# Minibinder changes against fungal prefoldin subunit 1

The binder covered a surface of fungal prefoldin subunit 1 formed by a helix and a neighboring pair of β-strands. Its first strand paired with the target's strand edge, its sheet faced the target's helix, and its own helix lay over aromatic side chains on the target's strands. All structures and binding outcomes here were computed, and none was measured.

Target: MSMNNEALQKVFQEISQKKAFAEQQLVIVRQQKVARTREGRMLQLTASEVSSLPSDTKVYEGVGKMFVCTPIPDVQNRLKAESEALTKEMANLEKKEDYLEKTYTNSKNSLEQVLKGAS

Starting binder: GSSERFLILGRIEYPEGLSEEEILEAFRDRIREEFGEEIADNMSFKAIKFGNNIQLFAREKKS

Backbone model:
Amino acid sequence: MSMNNEALQKVFQEISQKKAFAEQQLVIVRQQKVARTREGRMLQLTASEVSSLPSDTKVYEGVGKMFVCTPIPDVQNRLKAESEALTKEMANLEKKEDYLEKTYTNSKNSLEQVLKGAS
Amino acid sequence: GSSERFLILGRIEYPEGLSEEEILEAFRDRIREEFGEEIADNMSFKAIKFGNNIQLFAREKKS
């Protein structure tokens, strides 16, 4: 008997809290990944639309209640910068998801071991 | 057909519950106010929804 009942109850509670937190955070991260994926598709399609334009095309962007004429190269540079930032954010979300998945799985397995030993 | 003289972009946050048609007509109304009825009535529209935002495109209709 390496653990008394009180120590075992504390370990069970701590692992359960860790599992629940990881599970809750995984839902959030996965929703964020879906949102970022949709934003990436929007940027890609917008860039495609702009790239297909004749060179003499006027591009207007809505800013509040006004439209601002923006040079095509400036639109393209902004879309590229947004896409690069999105790629970095997606990589960070993937790292966070991987960490949380491992935390969830390890916590679940530890709880199953604790419950097996208790029964 | 005619060459495309305009691409008009709008990226806006709209309350949930509006249809895509309602959003596009509001965008056409803004274009009408800024560029006039002839231009607004000669636009074709495309929308890409992402989260609570929508990217709007307005281009001259091909004749």
């Amino acid at each position: 008997m390496s653990m008394n009942n009180e120590a075992l109850q504390k370990v069970f509670q701590e692992i359960s809290q860790k599992k629940a937190f990881a599970e809750q955070q995984l839902v959030i991260v996965r929703q964020q990944k879906v949102a970022r994926t949709r934003e990436g598709r929007m940027l890609q399609l917008t860039a495609s639309e702009v790239s297909s334009l004749p060179s003499d095309t006027k591009v207007y962007e809505g800013v509040g209640k006004m439209f601002v004429c923006t040079p095509i190269p400036d639109v393209q540079n902004r879309l590229k910068a947004e896409s690069e930032a999105l790629t970095k954010e997606m990589a960070n979300l993937e790292k966070k998801e991987d960490y949380l998945e491992k935390t969830y799985t390890n916590s679940k397995n530890s709880l199953e071991q604790v419950l097996k030993g208790a029964s | 057909g005619s060459s495309e003289r305009f691409l008009i972009l709008g990226r806006i946050e709209y309350p949930e519950g509006l249809s895509e048609e309602e959003i596009l007509e509001a965008f056409r109304d803004r274009i009408r106010e800024e560029f006039g009825e002839e231009i607004a009535d000669n636009m074709s529209f495309k929308a890409i929804k992402f989260g609570n935002n929508i990217q709007l495109f307005a281009r001259e209709k091909k004749s």

Each mutant was compared with its parent, the best design up to that point. All changes were in the binder.

## 1. R30→H/Q55→L

R30, in the binder's helix, hydrogen-bonded to the backbone of target G64 and lay against F67. Q55, in the third strand, touched target M42. Relative to the parent, the pair weakened the predicted interaction. No reliable pose emerged, leaving the cause unclear.

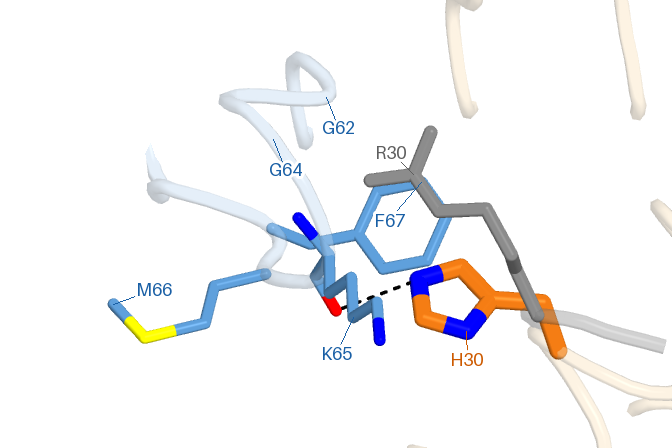
R30→H near target G64 and F67, with old side chain gray, new orange and target residues blue. Only one of the repeated predictions is pictured each time, with dashes for its possible hydrogen bonds; the text counts only contacts that most of the models share.

## 2. S3→G/E4→P

In the N-terminal loop, S3 had no stable contact and E4 grazed target T57. Taking on these changes improved predicted binding, and the mutant became the parent. P4 rested on target P54 and made a backbone hydrogen bond to T57, while G3 brushed P54. The loop may have settled closer to the target.

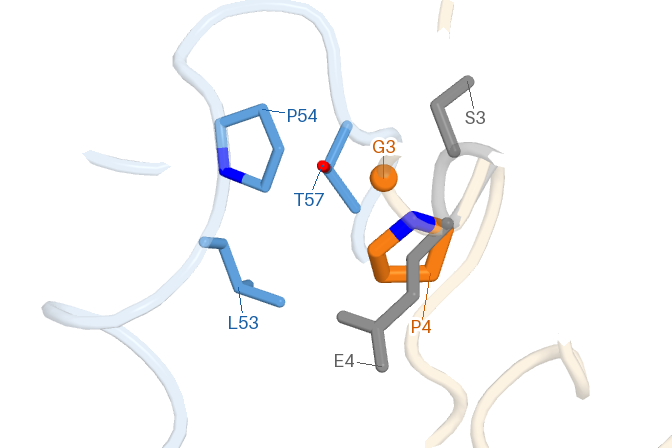
S3→G/E4→P near target L53, P54 and T57.

## 3. P4→E/I8→V/F35→L

P4 touched target P54 and T57, while strand residue I8 and helix residue F35 both met Y60 and F67. These changes lowered predicted affinity. E4 only grazed its neighbors, V8 kept its partners, and L35 lost F67. Looser loop contact and thinner cover of the aromatic rings were both plausible causes.

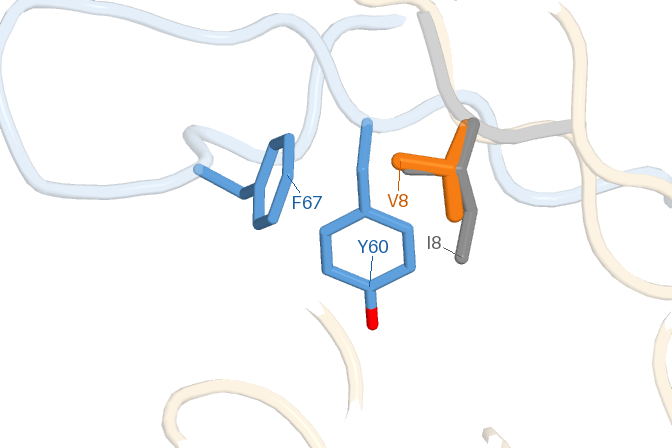
I8→V beside target Y60 and F67.

## 4. F6→V/F50→L

F6, in the first strand, touched target Y60. F50, in the second, lay across target R38, E39 and M42. The pair was a predicted loss for binding. V6 retained Y60, but L50 no longer reached E39, suggesting that smaller side chains covered the surface less well.

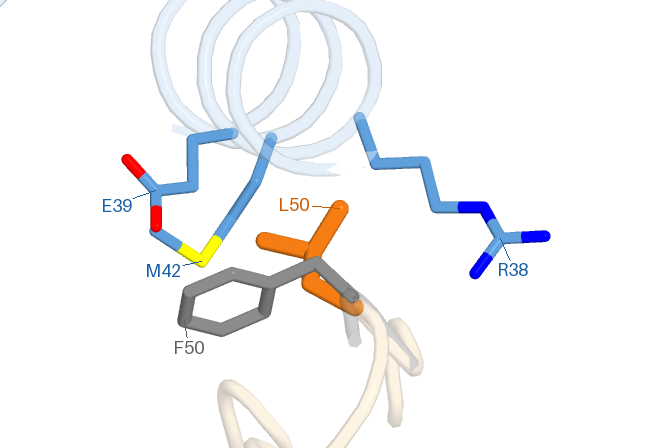
F50→L beside target R38, E39 and M42.

## 5. F6→I/F35→Y

F6 and F35 both leaned on target Y60, and F35 also met F67. The changes produced much weaker modelled binding. I6 kept Y60, while Y35 touched only F67. The added hydroxyl may have suited this hydrophobic patch poorly, though I6 could also have contributed.

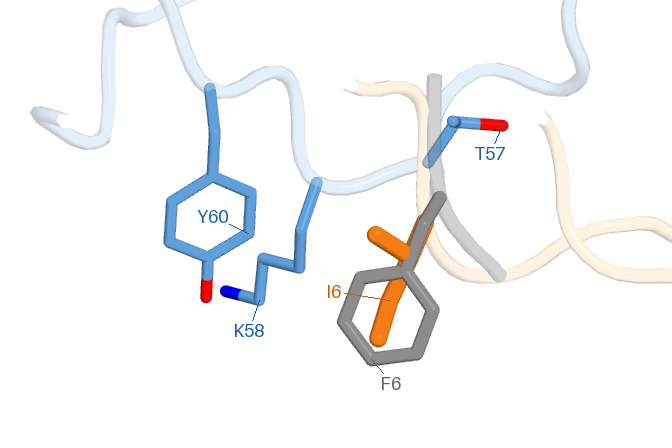
F6→I near target K58 and Y60.

## 6. R11→M/F35→I

R11, in the first strand, formed a salt bridge with target E82, close to the like-charged R78. F35 covered target Y60 and F67. Against the parent, the predicted interaction was far weaker. A charge and a ring were removed together, and without a dependable pose their effects could not be traced.

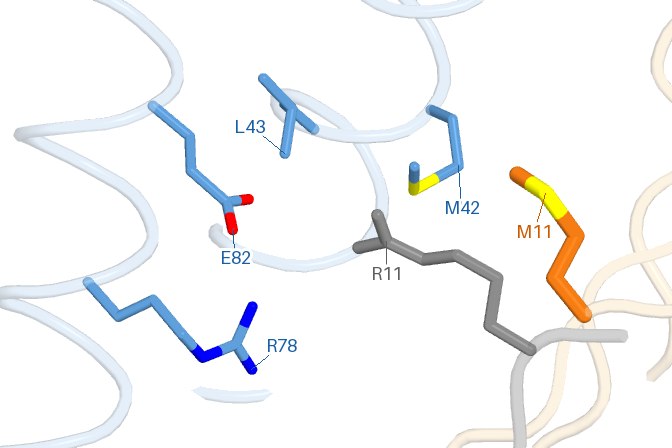
R11→M near target M42, R78 and E82.

## 7. R5→K/G10→D

In the first strand, R5 paired through its backbone with target K58, and G10 had no lasting contact. Adopting both changes improved predicted binding, making this the new parent. K5 preserved the pairing, and D10 settled against target G62. That added contact may have helped, although neither change was tested alone.

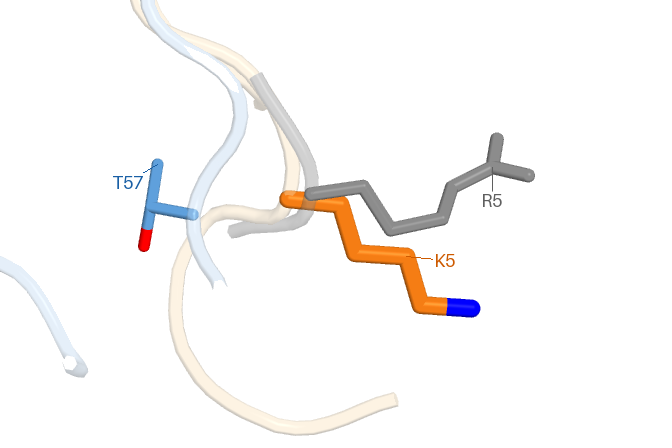
R5→K near target T57.

## 8. L9→F/D10→A

L9 made backbone hydrogen bonds with target Y60 and G62, and D10 touched G62. This pair sharply lowered predicted affinity. F9 kept the pairing and reached target V59, E61 and V75, but A10 hardly met G62. Binder P4 left target P54, and binder R30 switched its hydrogen bond from G64 to K65. The bulky ring may have shifted the fit.

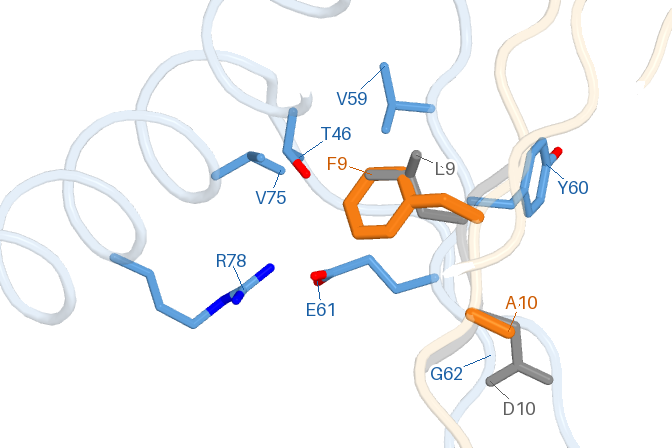
L9→F/D10→A near target V59, E61, G62 and V75.

## 9. F6→Y/R11→Y/E34→K

F6 touched target K58 and Y60, R11 met M42 and bridged to E82, and helix residue E34 lay on F67. The set was a large predicted loss for binding. Y6 kept only Y60, K34 still met F67, and Y11 retained M42 without the salt bridge. Losing that charge pair was a likely contributor.

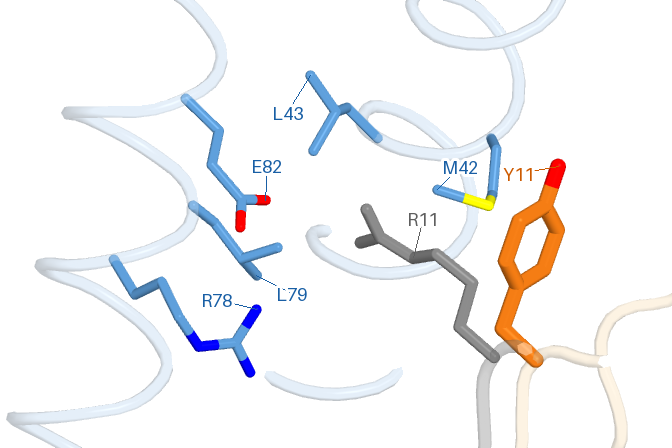
R11→Y near target M42 and E82.

## 10. F27→E/I48→A

Helix residue F27 rested on target F67, and second-strand I48 on M42 and L45. The changes produced weaker modelled binding. Both replacements scarcely reached those partners, and binder I8 lost target Y60. Stripping hydrophobic cover from both patches probably explained the result.

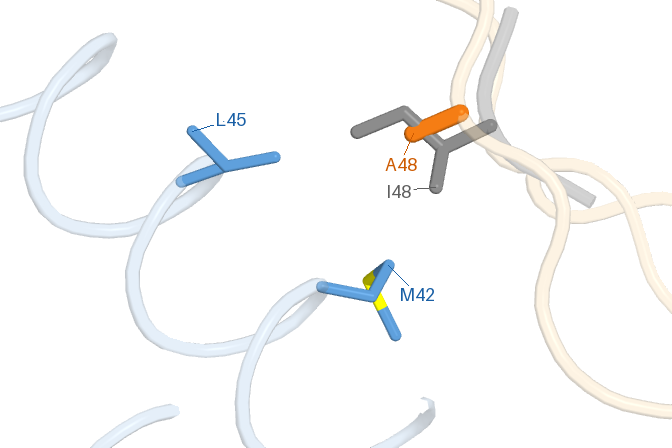
I48→A beside target M42 and L45.

## 11. P4→V/K46→A/I48→F

P4 touched target P54 and T57, second-strand K46 formed a salt bridge with E49, and I48 met M42 and L45. Relative to the parent, the predicted interaction was stronger, and all these changes were carried forward. V4 and A46 made no stable contacts, but F48 spread across target R38, R41, M42 and L45. Binder L7 gained target E49 and V50, and binder L9 gained T46. Broader packing along the helix seemingly outweighed the lost contacts.

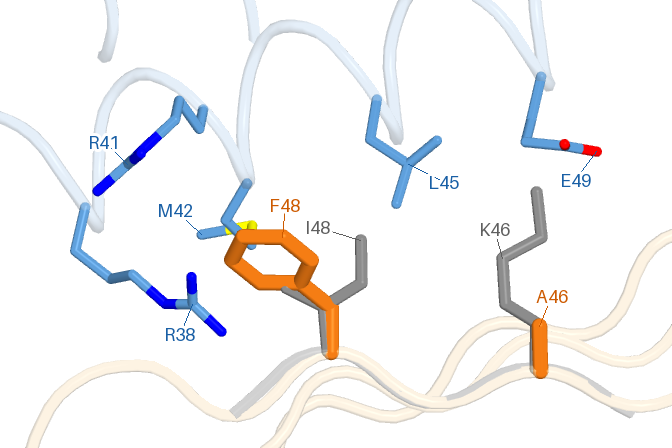
K46→A/I48→F beside target R38, R41, M42, L45 and E49.

## 12. R11→Y/R59→H

R11 bridged to target E82, and third-strand R59 to E49. Making these changes caused a large loss of predicted binding. Y11 touched only target M42, H59 offered E49 just a hydrogen bond, and binder L7 and L9 lost helix contacts. These acidic sites appeared to prefer positively charged partners.

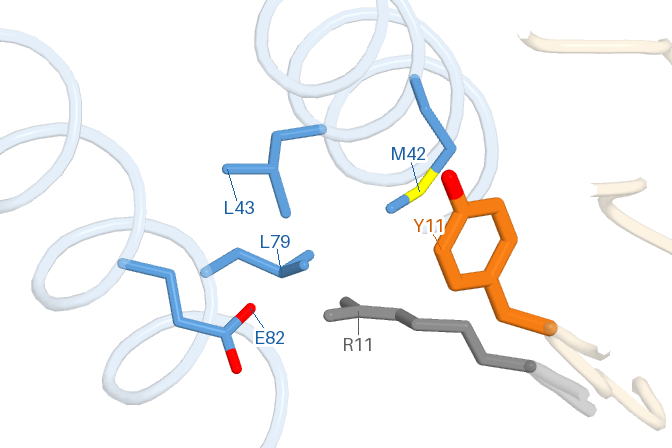
R11→Y near target M42 and E82.

## 13. I8→V/L9→M/F48→L

I8 touched target Y60 and F67, L9 met T46, and F48 spanned R38 through L45. The changes lowered predicted affinity. V8 kept its partners and M9 added target V50 and E61, but L48 lost R38 and R41. Leucine probably could not match the ring's reach.

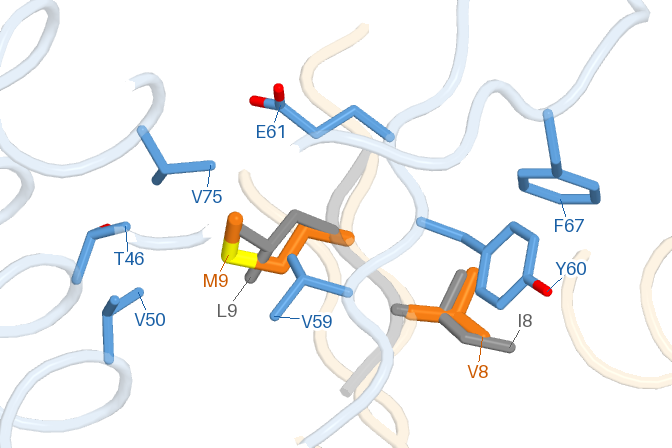
I8→V/L9→M near target T46, V50, Y60, E61 and F67.

## 14. L7→I/D10→L/R11→Y

First-strand L7 nestled against target E49, V50 and L53, D10 touched G62, and R11 bridged to E82. The set was a large predicted loss for binding. I7 kept its backbone pairing but traded those neighbors for target V59, L10 grazed G62, and Y11 lacked the salt bridge. Any of these could have contributed.

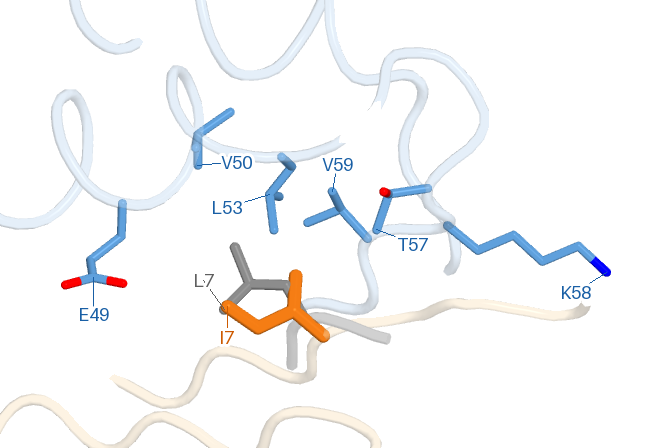
L7→I near target E49, V50, L53 and V59.

## 15. R30→L/R59→Y

R30 hydrogen-bonded to target G64 and touched F67, while R59 bridged to E49. The pair produced weaker modelled binding. L30 kept only F67, and Y59 made no steady contact. Both polar links vanished, so this mutant could not separate their costs.

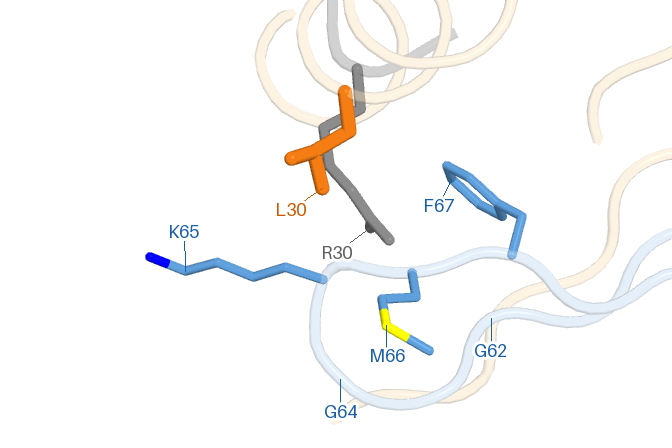
R30→L near target G64 and F67.

## 16. R11→S/F48→Q/K49→W

R11 bridged to target E82, F48 covered the helix, and second-strand K49 made a backbone hydrogen bond to target R38. Compared with the parent, the predicted interaction was far weaker. S11 grazed target M42, Q48 kept only L45, and W49 lost contact. Removing both the salt bridge and the ring's packing was the likely cause.

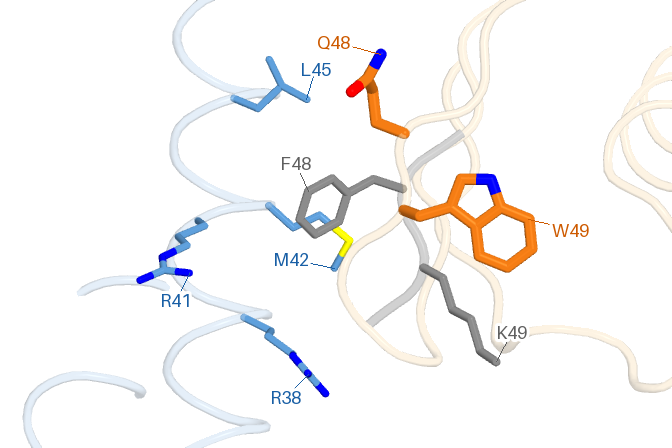
F48→Q/K49→W near target R38, R41, M42 and L45.

## 17. F6→L/R30→N

F6 touched target Y60, and R30 contacted G64 and F67. Taking on these changes left predicted binding about the same, and the parent was retained. L6 met target K58 and Y60, while N30 kept F67 without the G64 hydrogen bond. That bond therefore looked dispensable, pointing toward R59→Y as the costlier change in mutant 15.

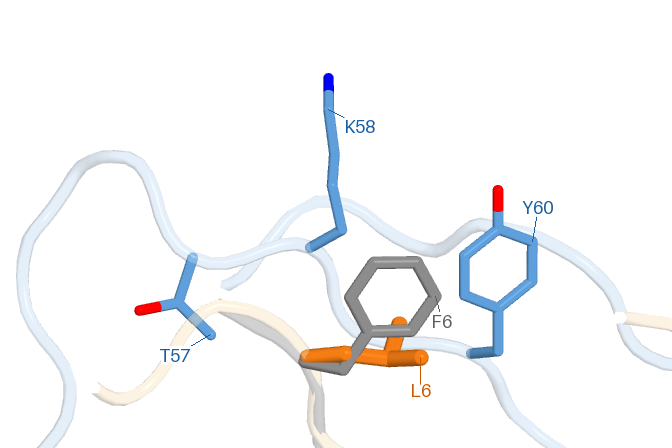
F6→L beside target K58 and Y60.

## 18. I8→G/R11→M

I8 lay on target Y60 and F67, and R11 contacted M42 and E82. These changes greatly lowered predicted affinity. G8 only brushed Y60, and M11 only brushed M42. Glycine removed hydrophobic packing and may have loosened the strand, while methionine could not form a salt bridge.

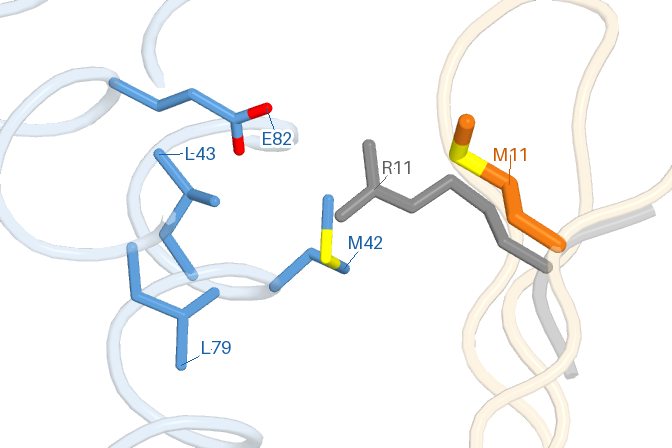
R11→M near target M42 and E82.

## 19. L7→I/I8→V/F48→L

L7 touched target E49, V50 and L53, I8 met Y60 and F67, and F48 spanned the helix. The set was a large predicted loss for binding. V8 kept its partners, I7 exchanged E49 and V50 for V59, and L48 lost R38 and R41. Mutant 13 shared V8 and L48 with a milder loss, hinting that β-branched isoleucine fitted position 7 poorly.

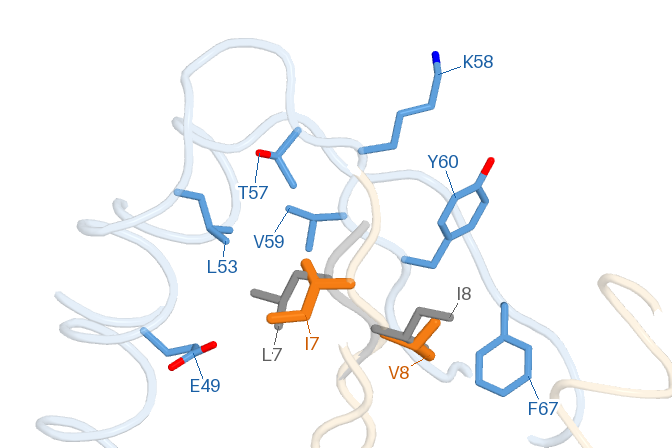
L7→I/I8→V near target E49, L53, V59, Y60 and F67.

## The resulting design

Mutant 11 was the best overall, carrying S3→G/E4→V/R5→K/G10→D/K46→A/I48→F. Its predicted binding was far better than the starting binder's, and its interface was modelled with confidence.

Final binder: GSGVKFLILDRIEYPEGLSEEEILEAFRDRIREEFGEEIADNMSFAAFKFGNNIQLFAREKKS

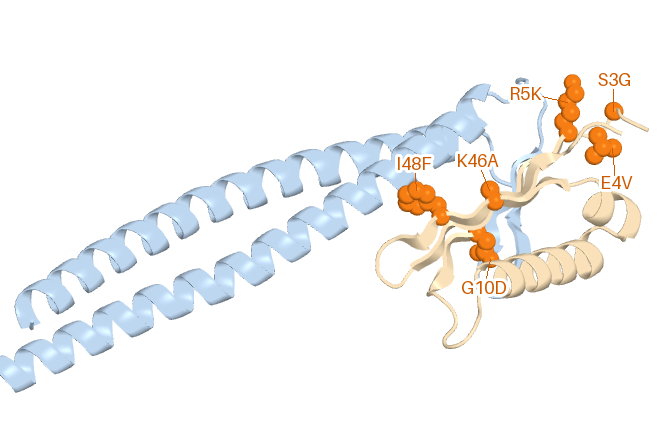
The final complex, with target pale blue, binder pale orange and side chains differing from the start as orange spheres.

## What the predictions favored

The predictions favored backbone pairing of binder positions 5, 7 and 9 with target K58, Y60 and G62, with leucine at 7 and 9 and aspartate at 10. Large hydrophobic side chains suited both flanks: binder I8, F27 and F35 over the target's Y60/F67 patch, and binder F48, F50 and F57 along its helix. Arginines at 11 and 59 supplied partners for target E82 and E49. Every mutant lacking R11 fared far worse, though each carried other changes too.

Binder positions 4, 6, 30 and 46 allowed some variation. The predictions argued against removing those arginines' charges, shrinking the hydrophobic side chains, or placing isoleucine at 7, phenylalanine at 9 or tyrosine at 35, with all of this inferred from combined changes.